How does a small helical protein grip a surface of strands and loops where carboxylates crowd around a few aromatic and aliphatic side chains? Acidic groups are comfortable in water, so a partner that covers them must repay the cost of displacing it. That is the problem posed by this site on a DUF866-domain-containing protein from Saccharomycetales, the target of an 80-residue minibinder.

Target sequence: MVKFLLKASAELSNVTGLEPSDTPEHPYEYTFQIECTKCRTTHDKDIQINQYEKHEISGSRGEASFVFRCKECKHEHSASILRTNEKLSTTEDSVNDKASATILEIDARGIDFLKFIPIGEFSAVGSETNTKFADIDLSEGEWYDVDEKSNDEVSIVDVSWEISRS

Starting binder: GDAEVAAELRRRARGLDYENYDEIEELMDRFFRVFPMKRKGKILARLKSLGKKGRRAYVGKLLRVLRLRIEHRARKAREQ

Structure prediction before any mutation:
Amino acid sequence: MVKFLLKASAELSNVTGLEPSDTPEHPYEYTFQIECTKCRTTHDKDIQINQYEKHEISGSRGEASFVFRCKECKHEHSASILRTNEKLSTTEDSVNDKASATILEIDARGIDFLKFIPIGEFSAVGSETNTKFADIDLSEGEWYDVDEKSNDEVSIVDVSWEISRS
Amino acid sequence: GDAEVAAELRRRARGLDYENYDEIEELMDRFFRVFPMKRKGKILARLKSLGKKGRRAYVGKLLRVLRLRIEHRARKAREQ
């Protein structure tokens, strides 16, 4: 019964509306490092959760986005994610192209979320051109391209992710 | 490393025959080895369709993008 927020920040140049590429037909798989809060045992493999698949919780009618059984304490734990409708965007009032957004709300029972790993694809659009960029790879915390409508460079740099309790 | 390759690419681009697509493609194959881009296919198709002046300009922008990445990474390393 702990709520976490996944927050992203980045410096955007000539692009806006940065978000995970996440649709019912092609869900974004959110990859996390987790641990059991009872045993404090770090799970030895990263887990993937998407917002569309639901899993039954044992012995109940409830569902969750992810269900996990700790090998040490043998208890079943669960978490559900909810995509906000926020995107990383710059506004006319932005001074230095910095942007931030809360991407996910996470409701967890017995799971501590330690780290987000951004291995999926992201999308954004050219700020003045609306050129679509759909296959953005942020795994190294940066991305660069050219917007063919404007013939200007575009970039996303200094990408950071924070998981915080709400 | 990547800075040395980027410097070589800039030098070769200054002497390139931009009417000869094969020379551009050879340069770009080397570029994509240090700077992978998912839009590689679209970029090559664009370069093939452009005239001499357009090709020179587009190659120049791609090389500038690589330089910006290298400069950003160097700055981050000095901050540590």

All structures and effects here come from computation, and none from experiment. Each trial makes substitutions in the best design so far and is compared with it. Residues belong to the binder unless marked as the target's.

Problem. Is G54A predicted to improve on the starting design?

Solution. No, it is a step backward. G54, in helix 4, has no steady contact with the target. With the added methyl group the binder cannot be placed reliably, so contacts do not explain the loss.

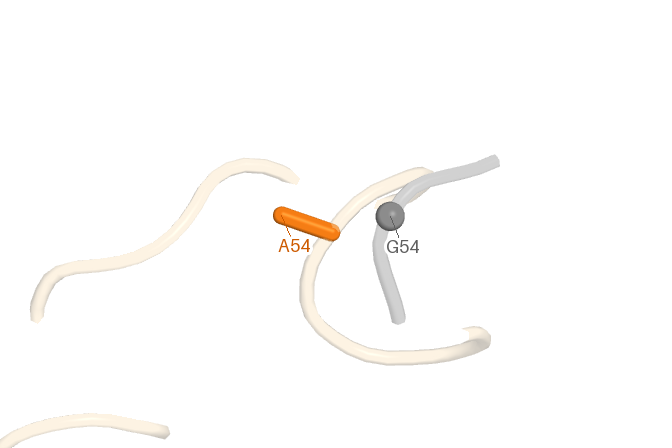
G54A, with the old side chain gray and the new one orange; target residues, blue in close-ups, are too distant to appear here. Throughout, dashed lines are the polar contacts of just the one model drawn; the description keeps to bonds found in a majority of the models.

Problem. The budget covers only variants expected to bind better. Does R69Y qualify?

Solution. It doesn't; predicted binding falls sharply. R69, in helix 4, lies against target Y144, while the tyrosine variant has no trustworthy bound arrangement. An aromatic ring seems a poor replacement for a flexible cation in these acidic surroundings.

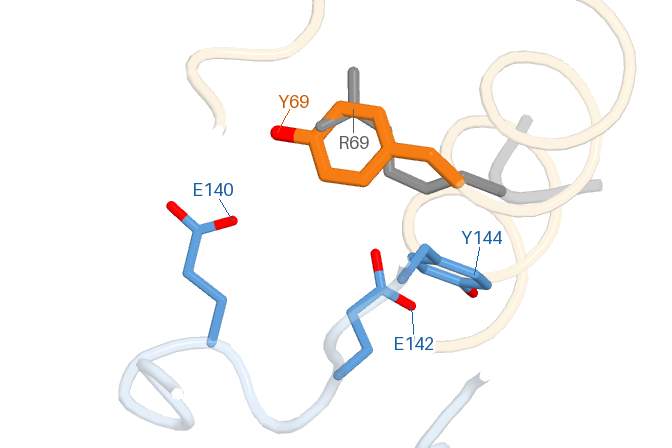
R69Y laid onto the earlier design's pose, with target E140, E142 and Y144.

Problem. Does K38N sacrifice predicted binding strength?

Solution. Yes, it does. Loop residue K38 forms a salt bridge with target E121 and rests on target D135. The variant's placement is uncertain, but a shorter, neutral asparagine cannot keep that ion pair, which may account for the loss.

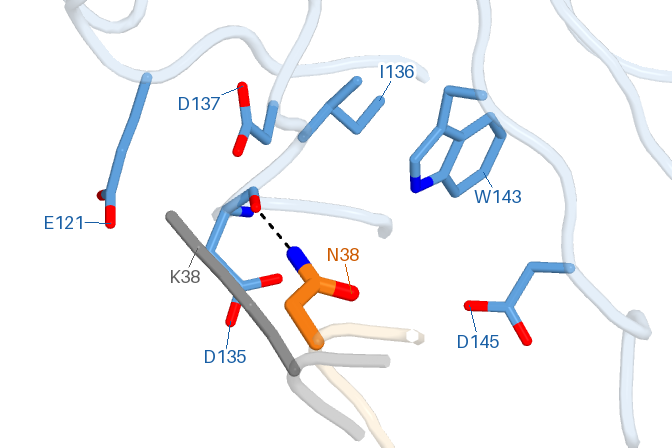
K38N among target residues including E121, D135 and D137.

Problem. Does K42R+R64V+R69D reduce the binder's modelled affinity?

Solution. Yes, greatly. K42 in helix 3 only grazes target E148, while in helix 4 R64 pairs with target E153 and R69 lies on target Y144. The new contacts cannot be assigned with confidence. Charge repulsion at D69 is a reasonable suspect, though this trial isolates none of the substitutions.

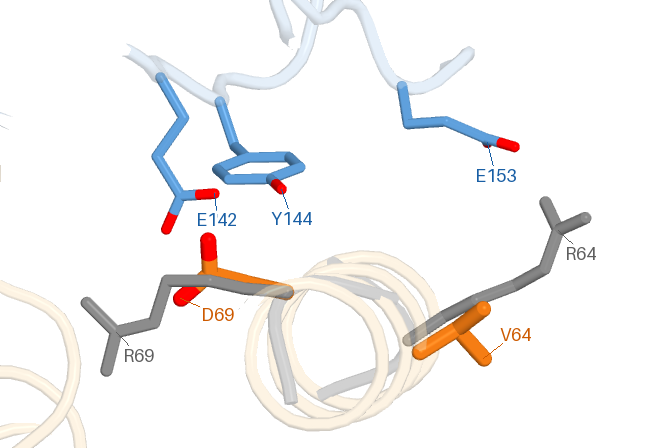
R64V and R69D laid onto the earlier design's pose, with target E142, Y144 and E153.

Problem. Would F31Y be a gain or a loss for binding?

Solution. A predicted loss. F31, in helix 2, makes no lasting target contact, and the variant settles into no reliable position. The contacts leave the cost of the added hydroxyl unexplained.

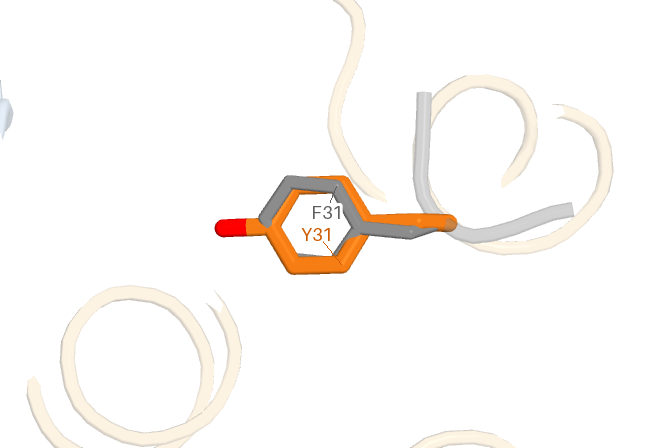
F31Y, with no target residue near enough to draw.

Problem. In which direction does R73N push predicted binding?

Solution. Downward. R73 reaches from helix 4 to form salt bridges with target E140 and E142. How the variant sits is unclear, but asparagine probably lacks the reach and charge this acidic pair calls for. The starting binder remains the best design so far.

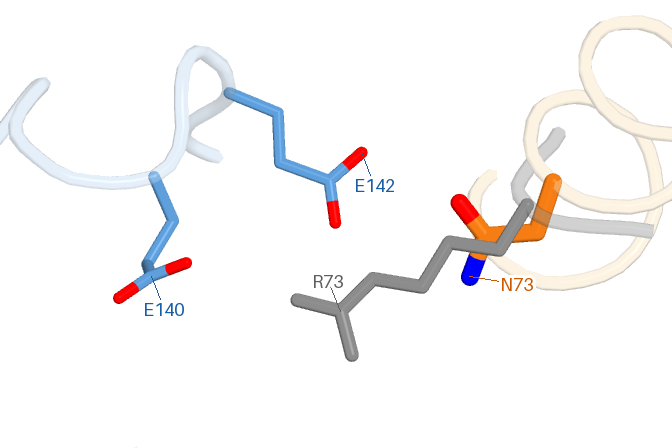
R73N with target E140 and E142.

Problem. Is G54A+Y58V+K61A predicted to improve on the best design so far?

Solution. Yes, by a large margin, and all three helix 4 substitutions carry forward. Y58 lies on target V146 and E148 and hydrogen-bonds to the latter; V58 meets target N151 instead. K61 touches target V146 and N151 and forms salt bridges with target D152 and E153; A61 keeps only the valine contact. A54 stays off the interface. Elsewhere, A57 now touches target N151, while K38 and R73 stop packing against target D135 and E142, respectively.

Smaller side chains may let the helix seat better, outweighing the lost polar contacts. Since G54A alone is harmful, the gain probably involves position 58, 61 or both, but their shares cannot be separated.

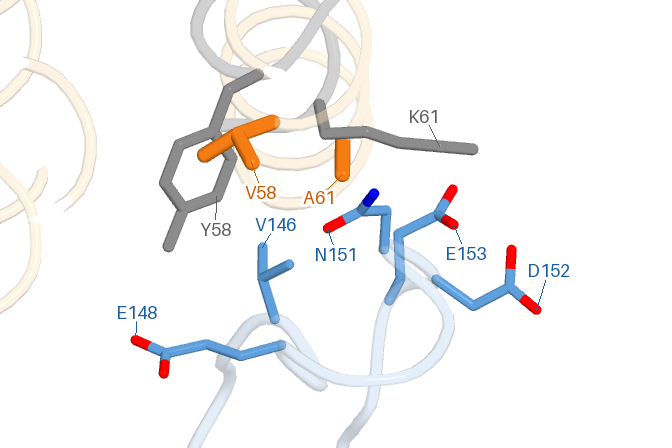
Y58V and K61A with target V146, E148, N151, D152 and E153.

Problem. If only improved binding earns a place, does R64S qualify?

Solution. It doesn't; predicted binding is about flat, so R64 stays. Serine still touches target E153 and replaces the salt bridge with a hydrogen bond, suggesting that a positive charge is dispensable here.

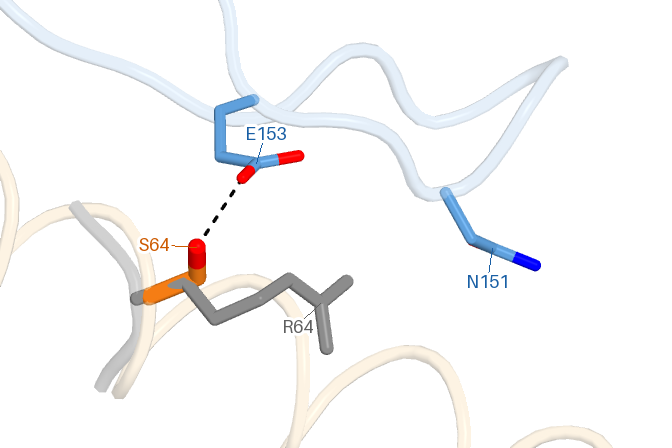
R64S with target N151 and E153.

Problem. Does R69I sacrifice binding strength?

Solution. Yes, a great deal of predicted strength is lost. Isoleucine still lies against target Y144, but R39 loses its salt bridge to target E148, while R64 gains one to target D152. Together with R69Y, this suggests that nonpolar bulk cannot replace arginine's charge and shape.

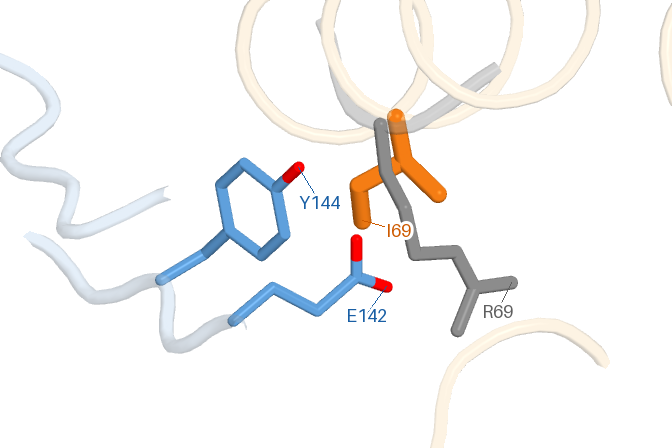
R69I with target E142 and Y144.

Problem. Does L62I reduce computed affinity?

Solution. Yes, it does. Both isomers reach target V146 from helix 4, and the variant even adds contacts, R39 with target F133 and R64 with target D152. These do not explain the decline; isoleucine's beta branch may simply suit the helix less well.

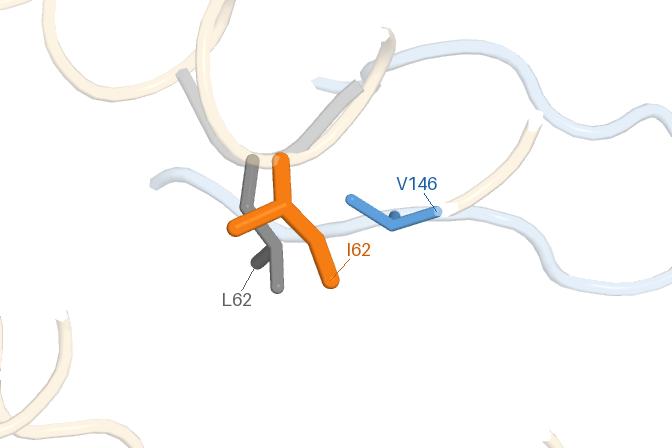
L62I with target V146.

Problem. Would M37R be a gain or a loss?

Solution. A large loss in predicted binding. Loop residue M37 rests on target D145, whereas arginine hydrogen-bonds to the backbone of target Y144. Nearby R39 loses both its hydrogen bond to the target V146 backbone and its salt bridge to target E148, and A57 leaves target N151. The extra cation appears to unsettle a loop that is already well placed.

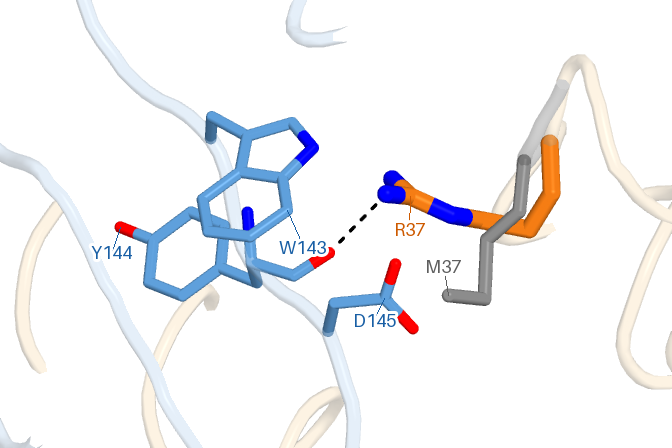
M37R with target W143, Y144 and D145.

Problem. In which direction does R64N push modelled binding?

Solution. Upward, and N64 carries forward. Arginine lies along target E153 and pairs with its charge, while asparagine hardly reaches it. The contacts do not explain the gain, or why serine falls short of it, but again the salt bridge seems unnecessary.

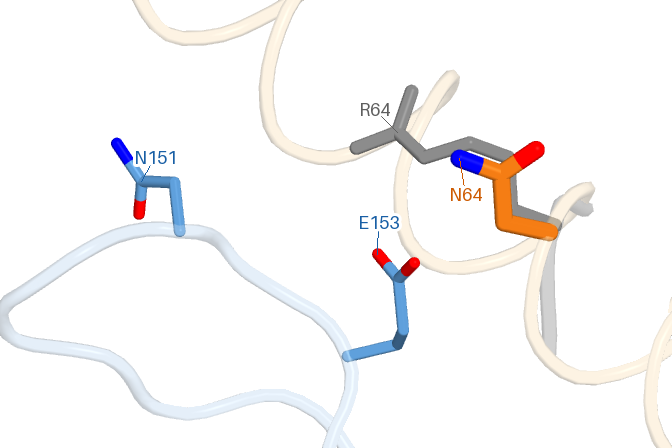
R64N with target N151 and E153.

Problem. Is R39Q+R46A+V65T predicted to be an improvement?

Solution. No, it is a long step backward. In the loop, R39 forms salt bridges with target D145 and E148 and hydrogen-bonds to the target V146 backbone; Q39 instead hydrogen-bonds to target D145 and the target Y144 backbone. In helix 3, A46 gives up R46's contacts with target E148 and N151. In helix 4, T65 touches target Y144 and E153 just as valine does. M37 also leaves target D145, while R75 gains a salt bridge to target E11. A loosened hold around target E148 is a plausible cause, but no single substitution can be blamed.

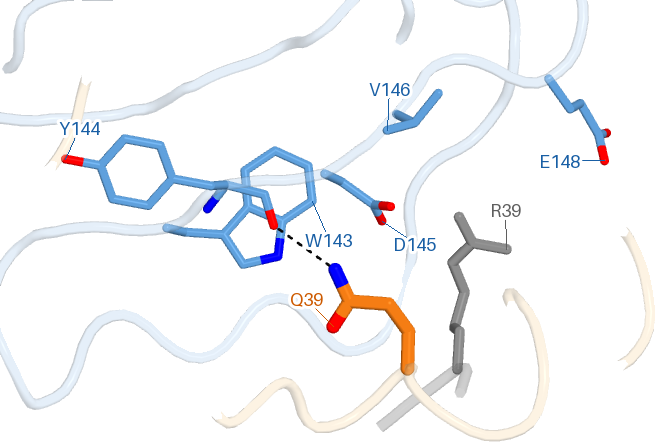
R39Q with target W143, Y144, D145, V146 and E148.

Problem. With room only for variants that improve binding, does M37F qualify?

Solution. It doesn't; computed binding is roughly level, and M37 stays. Phenylalanine rests on target D145 as methionine does. Set beside M37R, this suggests that the position tolerates bulk when it is nonpolar.

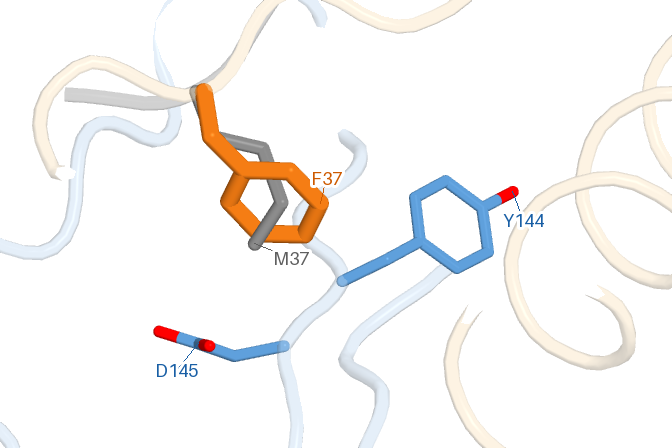
M37F with target Y144 and D145.

Problem. Does H72K sacrifice predicted binding strength?

Solution. Yes, heavily. H72, in helix 4, lies on target V157 and hydrogen-bonds to target D158. Lysine keeps the first contact and turns the second into a salt bridge, while K38 gains contacts with target D135 and R39 with target F133. None of this explains the loss, though a compact ring may fit here better than a flexible charged chain.

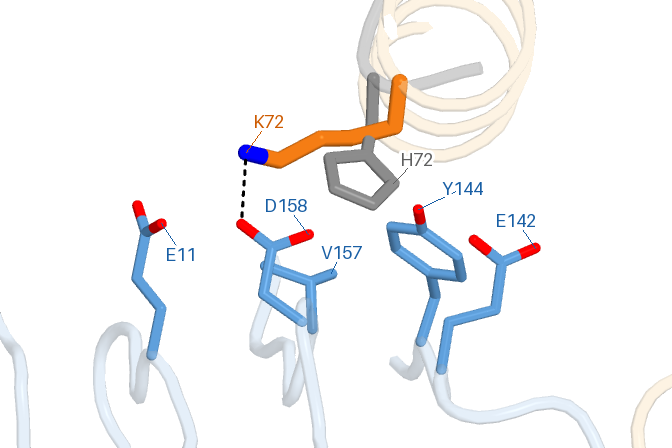
H72K among target residues including V157 and D158.

Problem. Does K76H reduce expected affinity?

Solution. Yes, it lowers it. K76, in helix 4, only brushes target D158, whereas histidine hydrogen-bonds to it. K38 also gains a hydrogen bond to the target D135 backbone, and R39 settles against target D145. The added contacts leave the decline unexplained; lysine's charge may help from a distance.

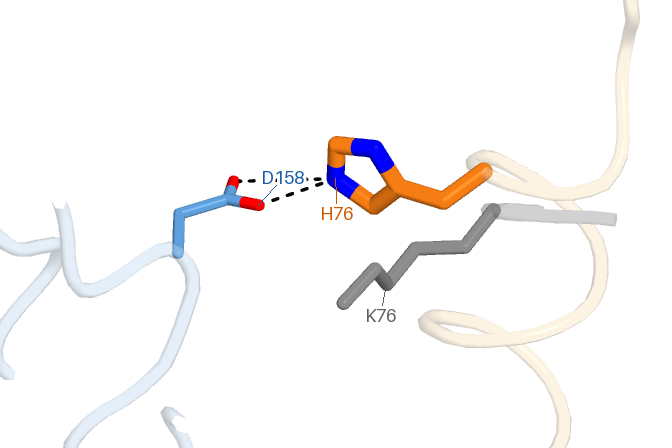
K76H with target D158.

Problem. Would R46H be a gain or a loss for binding?

Solution. A predicted gain, and H46 is kept. Like arginine, histidine lies against target E148 and hydrogen-bonds to its backbone and to target N151. In the loop, R39 now rests on target F133 and D145, and K38 hydrogen-bonds to the target D135 backbone. Similar loop contacts arise in losing variants, so a likelier reason is that histidine does arginine's job with less flexibility to surrender.

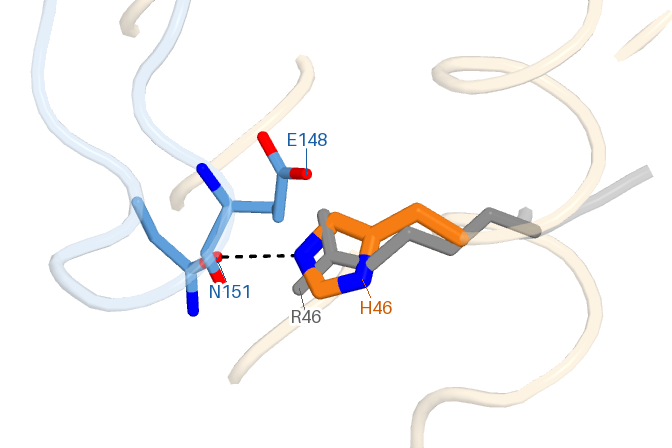
R46H with target E148 and N151.

The best design overall carries R46H+G54A+Y58V+K61A+R64N. It is predicted to bind far better than the start, with a confidently modelled interface.

Final sequence: GDAEVAAELRRRARGLDYENYDEIEELMDRFFRVFPMKRKGKILAHLKSLGKKARRAVVGALLNVLRLRIEHRARKAREQ

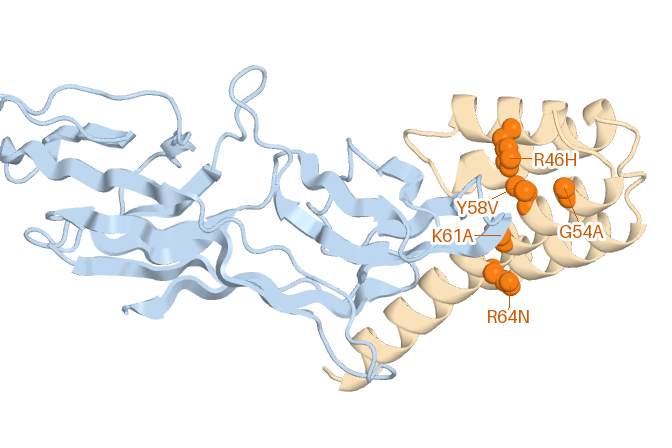
The final complex, with the target pale blue, the binder pale orange and the side chains that differ from the start as orange spheres.

The predictions favor positive charge at particular places: K38 facing target E121, R39 between target D145 and E148, R73 beside target E142, K76 near target D158, and especially R69 on target Y144. They favor histidine at 46, against target E148 and N151, and at 72, against target V157 and D158. Nonpolar side chains cover the target strand from Y144 to V146: F35, V65, methionine or phenylalanine at 37, and leucine in preference to isoleucine at 62. Near target N151 to E153, the preference is for smaller neutral residues, with V58 and A61 taken together and asparagine at 64.

The predictions argue against replacing R69, neutralizing K38 or R73, or stripping the contacts around target E148. They also warn against adding cations merely because the target is acidic: arginine at 37 and lysine at 72 both fare badly, even where a new salt bridge forms.